Scientist: What is the target, and where does the antibody sit on it?

Colleague: It is large ribosomal subunit protein uL23 from the DPANN group of archaea, possibly just one domain. The site spans three helical segments, a short strand and nearby loops.

Scientist: The target sequence is: MEPYKVIKNPLSTEKAVRLMESENKLLFVVDQKAGKVEVKEAIEKLFSVKVVKVNILNDVKGRKKAYVKLSHETPAIDVATELGLM

The starting antibody Fv is: VH: EVQLVESGGGVVQPGRSLRLSCAASGFKFSLFAMHWVRQAPGKGLEWVAVILGGGTDTYYADSVKGRFTISRDNSKSTLYLQMNNLRAEDTAVYYCARDSGSLSSSDHFFGFVLDYWGQGTLVTVSS VL: QSVLTQPPSVSAAPGQKVTISCSGSSSNIGANVVSWYQQLPGTAPKLLIYDNSKRASGIPDRFSGSKSGTSATLGITGLQTGDEADYYCGTWDDSRPQAVFGGGTKLTVL

Here is the predicted structure of the unmutated complex.
């Protein structure tokens, strides 16, 4: 699956911002067929960043969310700022 | 401020090669997909190629597949276009452009959104 | 021949309005967001509209965009002589996969 089909959109809620700061994580809505491996590969292909961990859950509205932890060398807040999420 | 400056254009004979460069500054280059777009004299825009931020994924227009190679050096914040076996129809101004997918949609992360463009570099292929 | 079809030219008087159409298919406009670009004479293109209908920074609200099905439309109201330019639609085409532009529309303000 093409990287740009795996990752649908970032989330910038208050919870998402707290996770950027406290856990070095970015949150994305992802394709329903995407797993942890596909999300990690897509993020690393879209951006030159190192992903250390991906957790996935479905919310009550049926959206698939991915919690993407970046390596400490790449602060999530800096990535979010450059992408215009903050 | 975001700046993109193309270089490497010139006059070359058909069948020869040229390498274009695009120096980027004012943003974290490695987080953005980068494109080449060309415009033949008096003609419209023609998309040429894209390379994603990670540097391994590329896509090309049919008119240049097998002849052109897009690449990037994220450590130098520089985008390249290697143009081989040039033809008269490759004569154009070549622009580099940043794709700011993050501006595009609450529903789509990757949009085709060229938010900053260079001034272009002219390539003339003539015998 | 462009994958996306635009009228070659449109014209109207200062103060009036025009629309510029962009016709595509289910694999491009039907599947992906549309952006619009303005190219003033002798200059590089600049982004006007992204995400179908959102204005780029610094673009006045007399520029608008919309998308329906496999077609997109750029609207310009309160035409000014400085709006005289070429206008392009662009999107991603999933079936190629490639980015594609329309052939461009020359706006003349008379």
């Amino acid at each position: 699956m093409e990287p740009y089909k795996v990752i649908k959109n970032p989330l910038s809620t208050e919870k998402a911002v707290r996770l950027m700061e406290s856990e070095n994580k970015l949150l994305f809505v992802v394709d329903q067929k995407a797993g942890k491996v596909e999300v990690k590969e897509a993020i690393e292909k879209l951006f030159s960043v190192k992903v250390v961990k991906v957790n996935i859950l479905n919310d009550v509205k049926g959206r698939k969310k991915a919690y993407v932890k970046l390596s400490h060398e790449t602060p999530a807040i800096d990535v979010a700022t450059e992408l215009g999420l903050m | 401020e975001v700046q993109l400056v193309e270089s490497g254009g010139g006059v070359v004979q058909p069948g020869r090669s040229l390498r274009l460069s695009c120096a980027a500054s004012g943003f974290k280059f490695s987080l953005f997909a980068m494109h080449w777009v060309r415009q033949a004299p008096g003609k419209g825009l023609e998309w040429v190629a894209v390379i994603l931020g990670g540097g391994t994924d590329t896509y090309y227009a049919d008119s240049v597949k097998g002849r052109f190679t897009i690449s990037r050096d994220n450590s130098k914040s520089t985008l390249y276009l290697q143009m081989n076996n040039l033809r008269a129809e490759d004569t154009a101004v070549y622009y580099c452009a940043r794709d700011s997918g993050s501006l595009s949609s609450s529903d789509h992360f990757f949009g085709f959104v060229l938010d900053y463009w260079g001034q272009g570099t002219l390539v003339t292929v003539s015998s | 021949q462009s994958v996306l079809t635009q009228p070659p030219s449109v014209s109207a008087a200062p103060g009036q309005k025009v629309t510029i159409s962009c016709s595509g298919s289910s694999s491009n406009i039907g599947a992906n967001v549309v952006s619009w670009y303005q190219q003033l004479p002798g200059t590089a293109p600049k982004l006007l509209i992204y995400d179908n209908s959102k204005r780029a920074s610094g673009i006045p609200d007399r520029f608008s965009g919309s998308k329906s099905g496999t077609s997109a439309t750029l609207g310009i109201t309160g035409l000014q002589t400085g709006d005289e330019a070429d206008y392009y639609c662009g999107t991603w085409d999933d079936s190629r996969p490639q980015a594609v532009f329309g052939g461009g529309t020359k706006l003349t303000v008379l």

How do they meet?

Colleague: The structures are computed, and every change in binding is a prediction that no measurement has confirmed. Numbering runs sequentially along each chain. Antibody residues are labelled heavy or light, and all others are the target's.

Heavy Leu31, Leu52 and Phe109 cover a nonpolar patch that includes Leu46, Phe47, Val79 and Leu83. Heavy Gly53 and Gly54 form backbone hydrogen bonds with Leu46 and Lys45, respectively. Heavy Tyr59, heavy Phe110 and light Trp92 surround Tyr4.

Scientist: What are heavy Leu52 to Pro, heavy Ser102 to Val and light Pro97 to Met together likely to do to binding?

Colleague: Likely diminish it greatly. In CDR-H2, heavy Leu52 rests against Pro3 and Leu46, whereas proline only grazes the target. Heavy Val102 reaches Phe47 and light Met97 reaches Glu2, but heavy Phe110 and light Trp92 each lose an interaction with Tyr4. Proline may distort the loop, though its effect is not isolated.

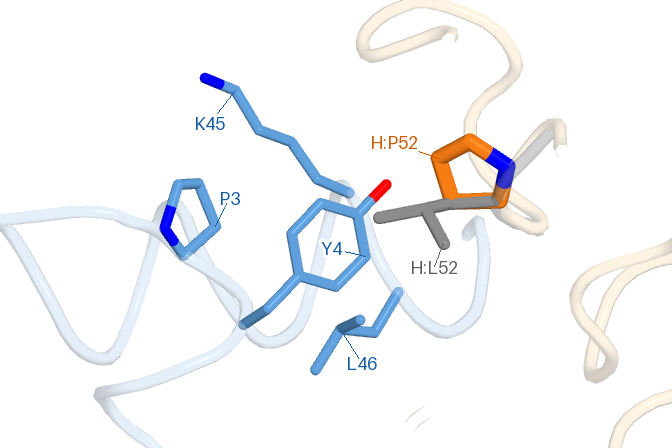
Heavy Leu52 to Pro near Pro3, Tyr4, Lys45 and Leu46, with the old side chain gray, the new one orange and target residues blue. Only one of the repeated predictions is pictured each time, with dashes for its possible hydrogen bonds; a bond that most other predictions lack is treated as absent in the text.

Scientist: Would you keep or drop a variant with heavy Asp57 to Glu, heavy Phe110 to Ile and light Pro97 to Phe?

Colleague: Drop it; predicted binding suffers badly. Heavy Asp57 originally lies against Lys45, and heavy Phe110 against Tyr4. The variant has no reliable docking position, so its contacts are unknown. Removing an aromatic partner of Tyr4 is one possible cause.

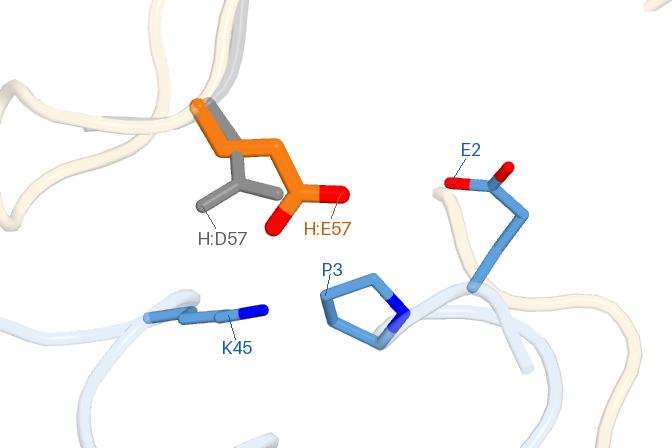
Heavy Asp57 to Glu, overlaid on the earlier pose near Glu2, Pro3 and Lys45.

Scientist: Might heavy Gly53 to Asn be expected to bind more poorly?

Colleague: Yes, much poorer binding is expected. The glycine's backbone bonds to that of Leu46, and this substitution alone leaves the complex without a dependable pose. Glycine probably permits a close approach or a backbone turn that a side chain obstructs.

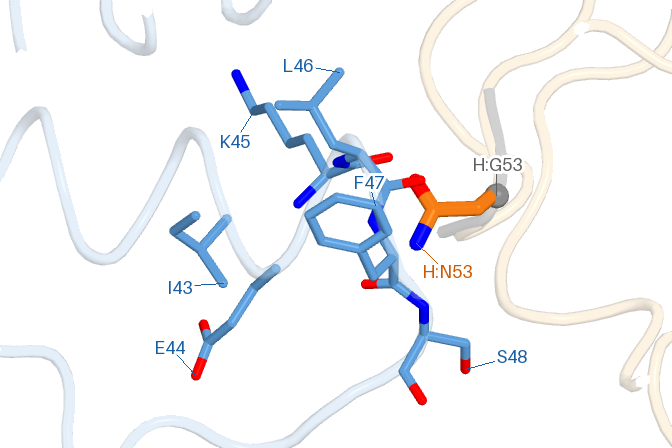
Heavy Gly53 to Asn, overlaid on the earlier pose beside Lys45, Leu46 and Phe47.

Scientist: Would light Asp94 to Gln bind better or worse than the best design so far?

Colleague: Neither; the prediction is about the same. This CDR-L3 aspartate forms a salt bridge with Lys5, which neutral glutamine merely brushes. Heavy Ser30 also loses its backbone bond to Ser48. The salt bridge seems dispensable here, perhaps because water competes for surface charges. The starting design stays.

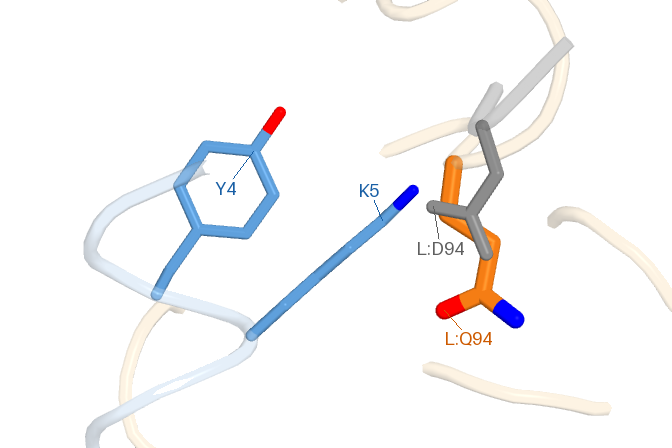
Light Asp94 to Gln beside Tyr4 and Lys5.

Scientist: What are heavy Phe27 to Tyr, Gly53 to Asp and Ser106 to Met likely to do?

Colleague: Likely weaken binding sharply. Heavy Phe27 and Ser106 only skim Glu82 and Asn9 beforehand, and the variant cannot be placed with confidence. Losing heavy Gly53 is the natural suspect, given the asparagine result.

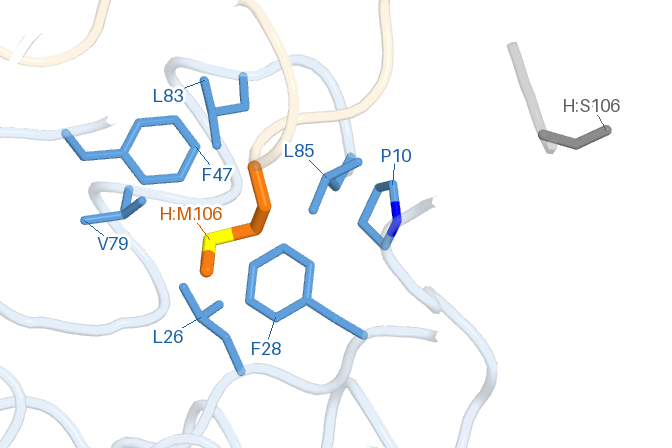
Heavy Ser106 to Met, overlaid on the earlier pose with Pro10, Phe47 and Leu83 among the residues shown.

Scientist: Keep or drop heavy Leu52 to Ser, Gly53 to Ala and Ser106 to Thr?

Colleague: Drop them; computed binding falls steeply. No trustworthy pose emerges. Serine removes the nonpolar bulk that covers Pro3 and Leu46, and even alanine may crowd the neighbouring backbone bond. Either could be responsible.

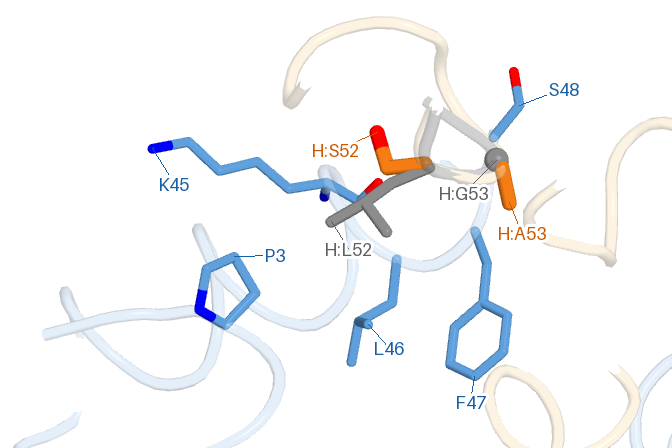
Heavy Leu52 to Ser and Gly53 to Ala, overlaid on the earlier pose near Pro3, Lys45 and Leu46.

Scientist: Might heavy Leu31 to Ile with heavy Gly54 to Ser bind more poorly?

Colleague: Yes, far more poorly by prediction. The antibody shifts on the target. In CDR-H1, heavy Ile31 keeps Phe47 but trades Val79 and Glu82 for Leu83. Heavy Ser54 loses the glycine's backbone bond to Lys45, and hydrogen bonds to Ser48 and Tyr4 vanish elsewhere. Both substitutions add bulk near the backbone, which may spoil a close fit.

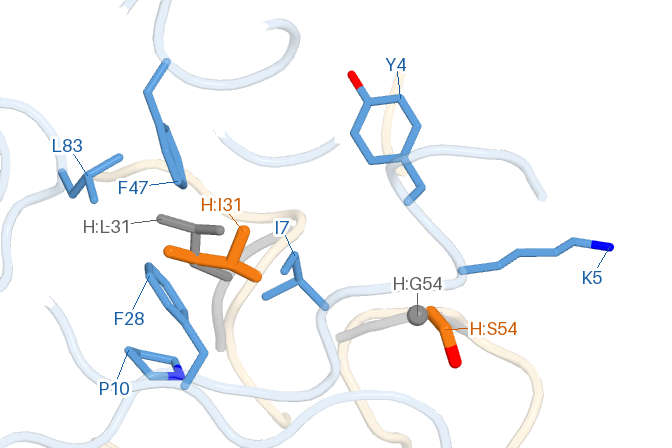
Heavy Leu31 to Ile and Gly54 to Ser, with the old antibody overlaid on the new pose and Tyr4, Phe47 and Leu83 shown.

Scientist: Would heavy Ser102 to Ala bind better or worse?

Colleague: Better, in the model. This CDR-H3 serine has no stable contact, while alanine settles against Phe47 as heavy Leu31 loses touch with that ring. A methyl group plausibly suits the nonpolar patch better than a hydroxyl. Valine also reaches Phe47 in the first variant, but its companion substitutions obscure its effect. The alanine variant becomes the best design so far.

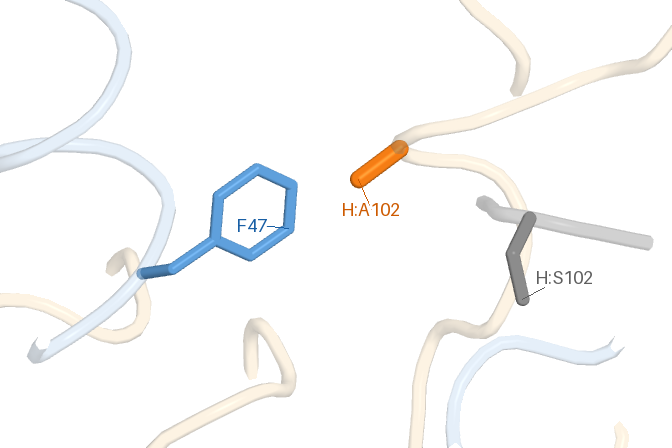
Heavy Ser102 to Ala beside Phe47, with the old antibody overlaid on the new pose.

Scientist: What are light Asn32 to Tyr and light Pro97 to Lys likely to do?

Colleague: Likely enhance binding. Light Tyr32, in CDR-L1, just reaches Tyr4, where the asparagine makes no lasting contact. Light Pro97 only brushes Tyr4, while the lysine lies against Glu2, though also near the like charge of Lys5. Light Asp94 gains a hydrogen bond to Tyr4, and heavy Leu103 leaves Leu85. Fuller coverage of the target's N-terminal end may explain the gain. Both substitutions carry forward.

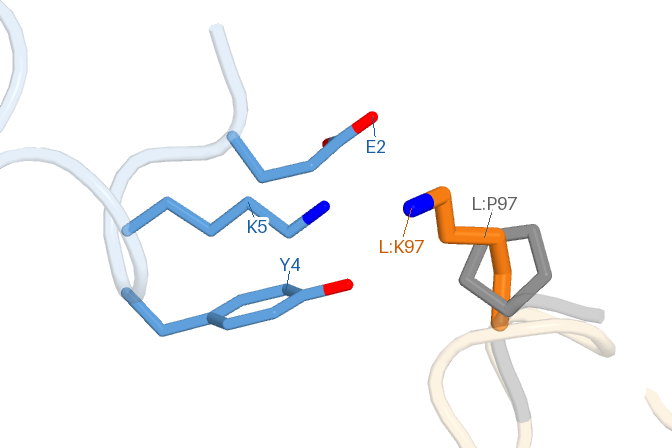
Light Pro97 to Lys near Glu2, Tyr4 and Lys5.

Scientist: Keep or drop heavy Ala33 to Met, Ser100 to Asn and Asp107 to Gly?

Colleague: Keep them; predicted binding improves. None of the old residues holds a steady contact. Heavy Asn100 now rests on Leu83 and hydrogen-bonds to its backbone, a natural job for an amide. Heavy Met33 grazes Leu46, and heavy Gly107 grazes Lys8 and Asn9. Heavy Asp57 gains a salt bridge with Lys45 and heavy Ala102 meets Leu83, although light Trp92 loses its hydrogen bond to Tyr4 and light Lys97 leaves Glu2. The credit belongs to the set, which makes the new best design so far.

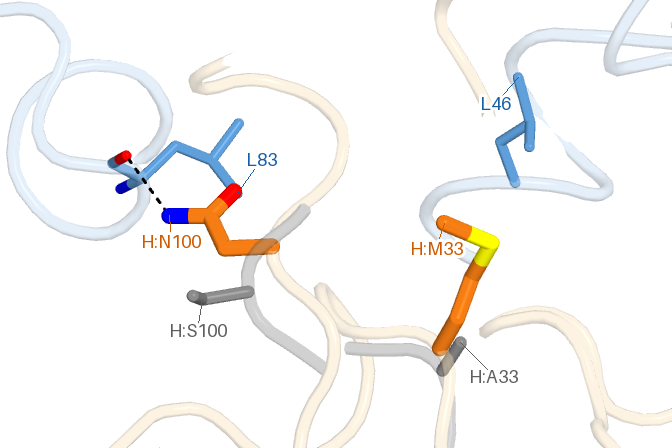
Heavy Ser100 to Asn and Ala33 to Met with Leu83 and Leu46.

Scientist: Might heavy Phe27 to Leu, Ser30 to Thr and Asn100 to Ser bind more poorly?

Colleague: Yes, a large loss is expected. Heavy positions 27 and 30 keep their faint contacts, but serine gives up both of the asparagine's interactions with Leu83. Heavy Ala102 moves from Leu83 to Phe47, which heavy Leu31 releases. Serine is probably too short to reach, though the CDR-H1 substitutions may contribute.

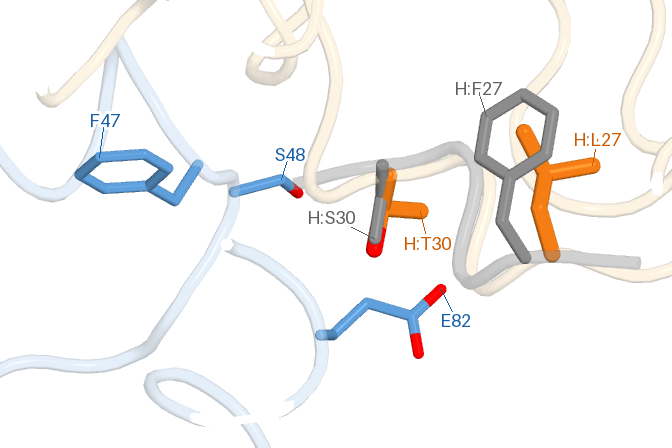
Heavy Ser30 to Thr and Phe27 to Leu near Phe47, Ser48 and Glu82.

Scientist: Would heavy Gly53 to Tyr, heavy Phe109 to Met and light Asp94 to Val bind better or worse?

Colleague: Far worse, by prediction, and the placement is uncertain. Besides the glycine, this replaces a ring that nestles among Ile7, Lys8, Leu46 and Phe47, and an aspartate bonded to Tyr4 and Lys5. With three contact points altered, the causes cannot be separated.

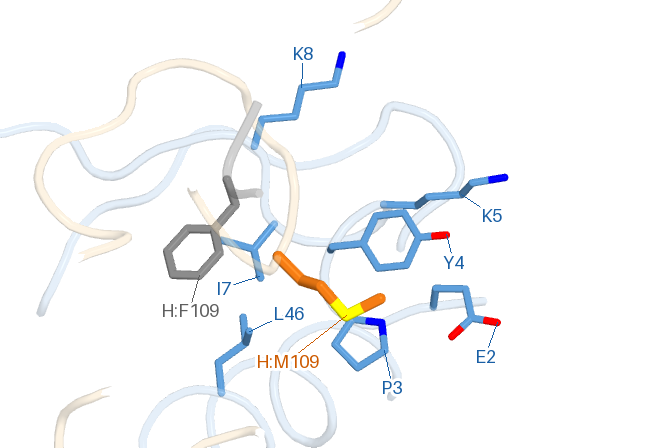
Heavy Phe109 to Met, overlaid on the earlier pose near Ile7, Lys8 and Leu46.

Scientist: What is restoring two starting residues, heavy Asn100 to Ser and light Lys97 to Pro, likely to do?

Colleague: Likely diminish binding greatly. Proline removes the like charge near Lys5, but serine again lets go of Leu83, as does heavy Ala102. Heavy Asp57 also ends up near the negative Glu2. The loss at Leu83, shared with the earlier serine variant, points toward heavy position 100 without clearing the proline.

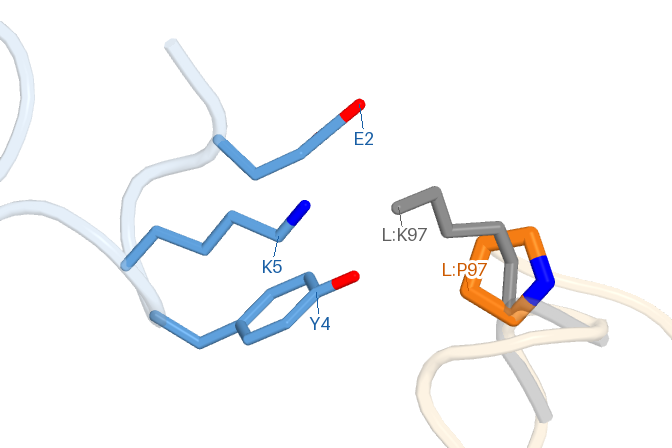
Light Lys97 to Pro near Glu2, Tyr4 and Lys5.

Scientist: Keep or drop heavy Asn100 to Lys on its own?

Colleague: Drop it; modelled binding suffers. Lysine finds no steady partner, so the hydrogen bond and packing at Leu83 disappear, along with the salt bridge from heavy Asp57 to Lys45. This isolates the position and suggests that length alone cannot replace a well-placed amide.

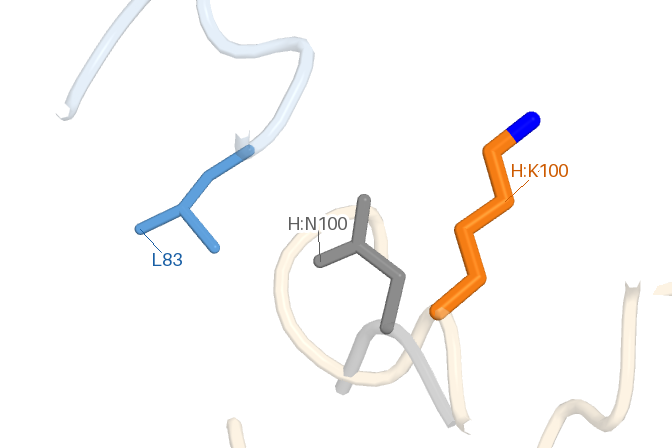
Heavy Asn100 to Lys beside Leu83.

Scientist: Might heavy Asp57 to Asn bind more poorly?

Colleague: Yes, much weaker binding is expected. The shape is similar, but the charge that pairs with Lys45 is gone. The antibody shifts, heavy Asn57 bonds to Glu82 instead, and heavy Leu31 and Phe32 lose contacts with Phe47, Val79 and Glu82. This charge appears to help orient the whole antibody.

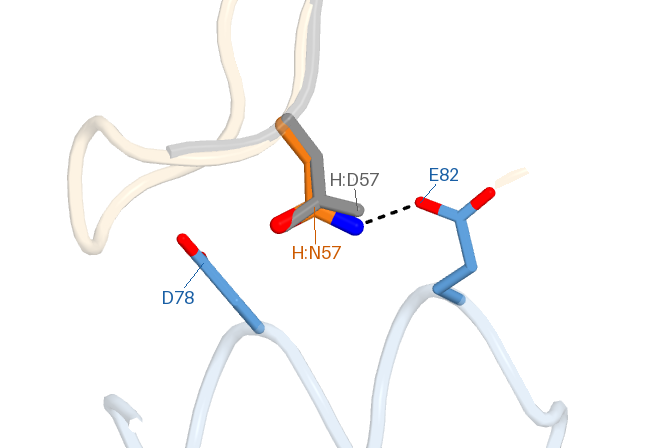
Heavy Asp57 to Asn near Asp78 and Glu82, with the old antibody overlaid on the new pose.

Scientist: Would heavy Gly53 to Asp with heavy Tyr59 to Gln bind better or worse?

Colleague: Far worse, the prediction says. Heavy Tyr59 hydrogen-bonds to Glu2 and lies against both Glu2 and Tyr4, so losing its ring could matter. But, like every variant lacking heavy Gly53, this one has no credible pose.

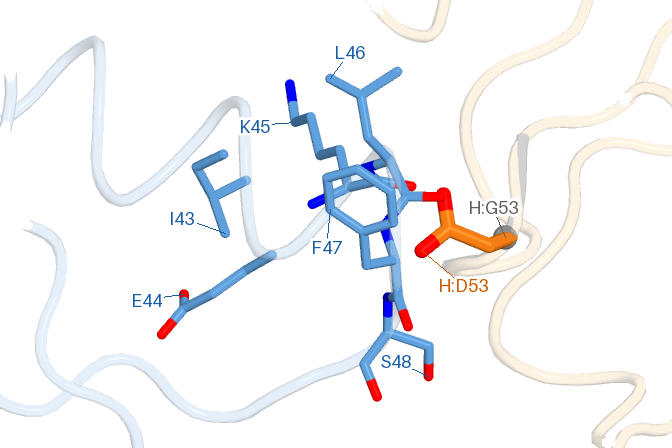
Heavy Gly53 to Asp, overlaid on the earlier pose beside Lys45, Leu46 and Phe47.

Scientist: Which design is best overall?

Colleague: The one with heavy Ala33 to Met, Ser100 to Asn, Ser102 to Ala and Asp107 to Gly, plus light Asn32 to Tyr and Pro97 to Lys. It is predicted to bind far better than the start, with a confidently modelled interface.

Its sequence is: VH: EVQLVESGGGVVQPGRSLRLSCAASGFKFSLFMMHWVRQAPGKGLEWVAVILGGGTDTYYADSVKGRFTISRDNSKSTLYLQMNNLRAEDTAVYYCARDNGALSSSGHFFGFVLDYWGQGTLVTVSS VL: QSVLTQPPSVSAAPGQKVTISCSGSSSNIGAYVVSWYQQLPGTAPKLLIYDNSKRASGIPDRFSGSKSGTSATLGITGLQTGDEADYYCGTWDDSRKQAVFGGGTKLTVL

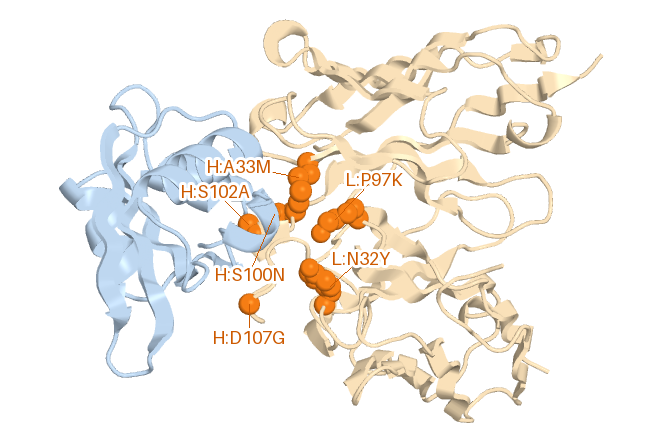
The final complex, with the target pale blue, the antibody pale orange and side chains that differ from the start as orange spheres.

Scientist: So what does this target want from a binder?

Colleague: The predictions favor a close backbone fit along Lys45 and Leu46, made by heavy Gly53 and Gly54, with heavy Asp57 supplying a negative charge for Lys45. Around Phe47 and Leu83, they favor a small nonpolar residue at heavy 102 and an asparagine at heavy 100 to bond with the target's backbone.

The best design also keeps heavy Leu31, Leu52 and Phe109 on the nonpolar patch, and surrounds Tyr4 with the rings of heavy Tyr59, heavy Phe110, light Tyr32 and light Trp92, although none of these is tested alone. The salt bridge to Lys5 looks optional, at least in the starting design. Above all, the predictions argue against adding a side chain at heavy 53, neutralizing heavy Asp57 or giving up the amide at heavy 100.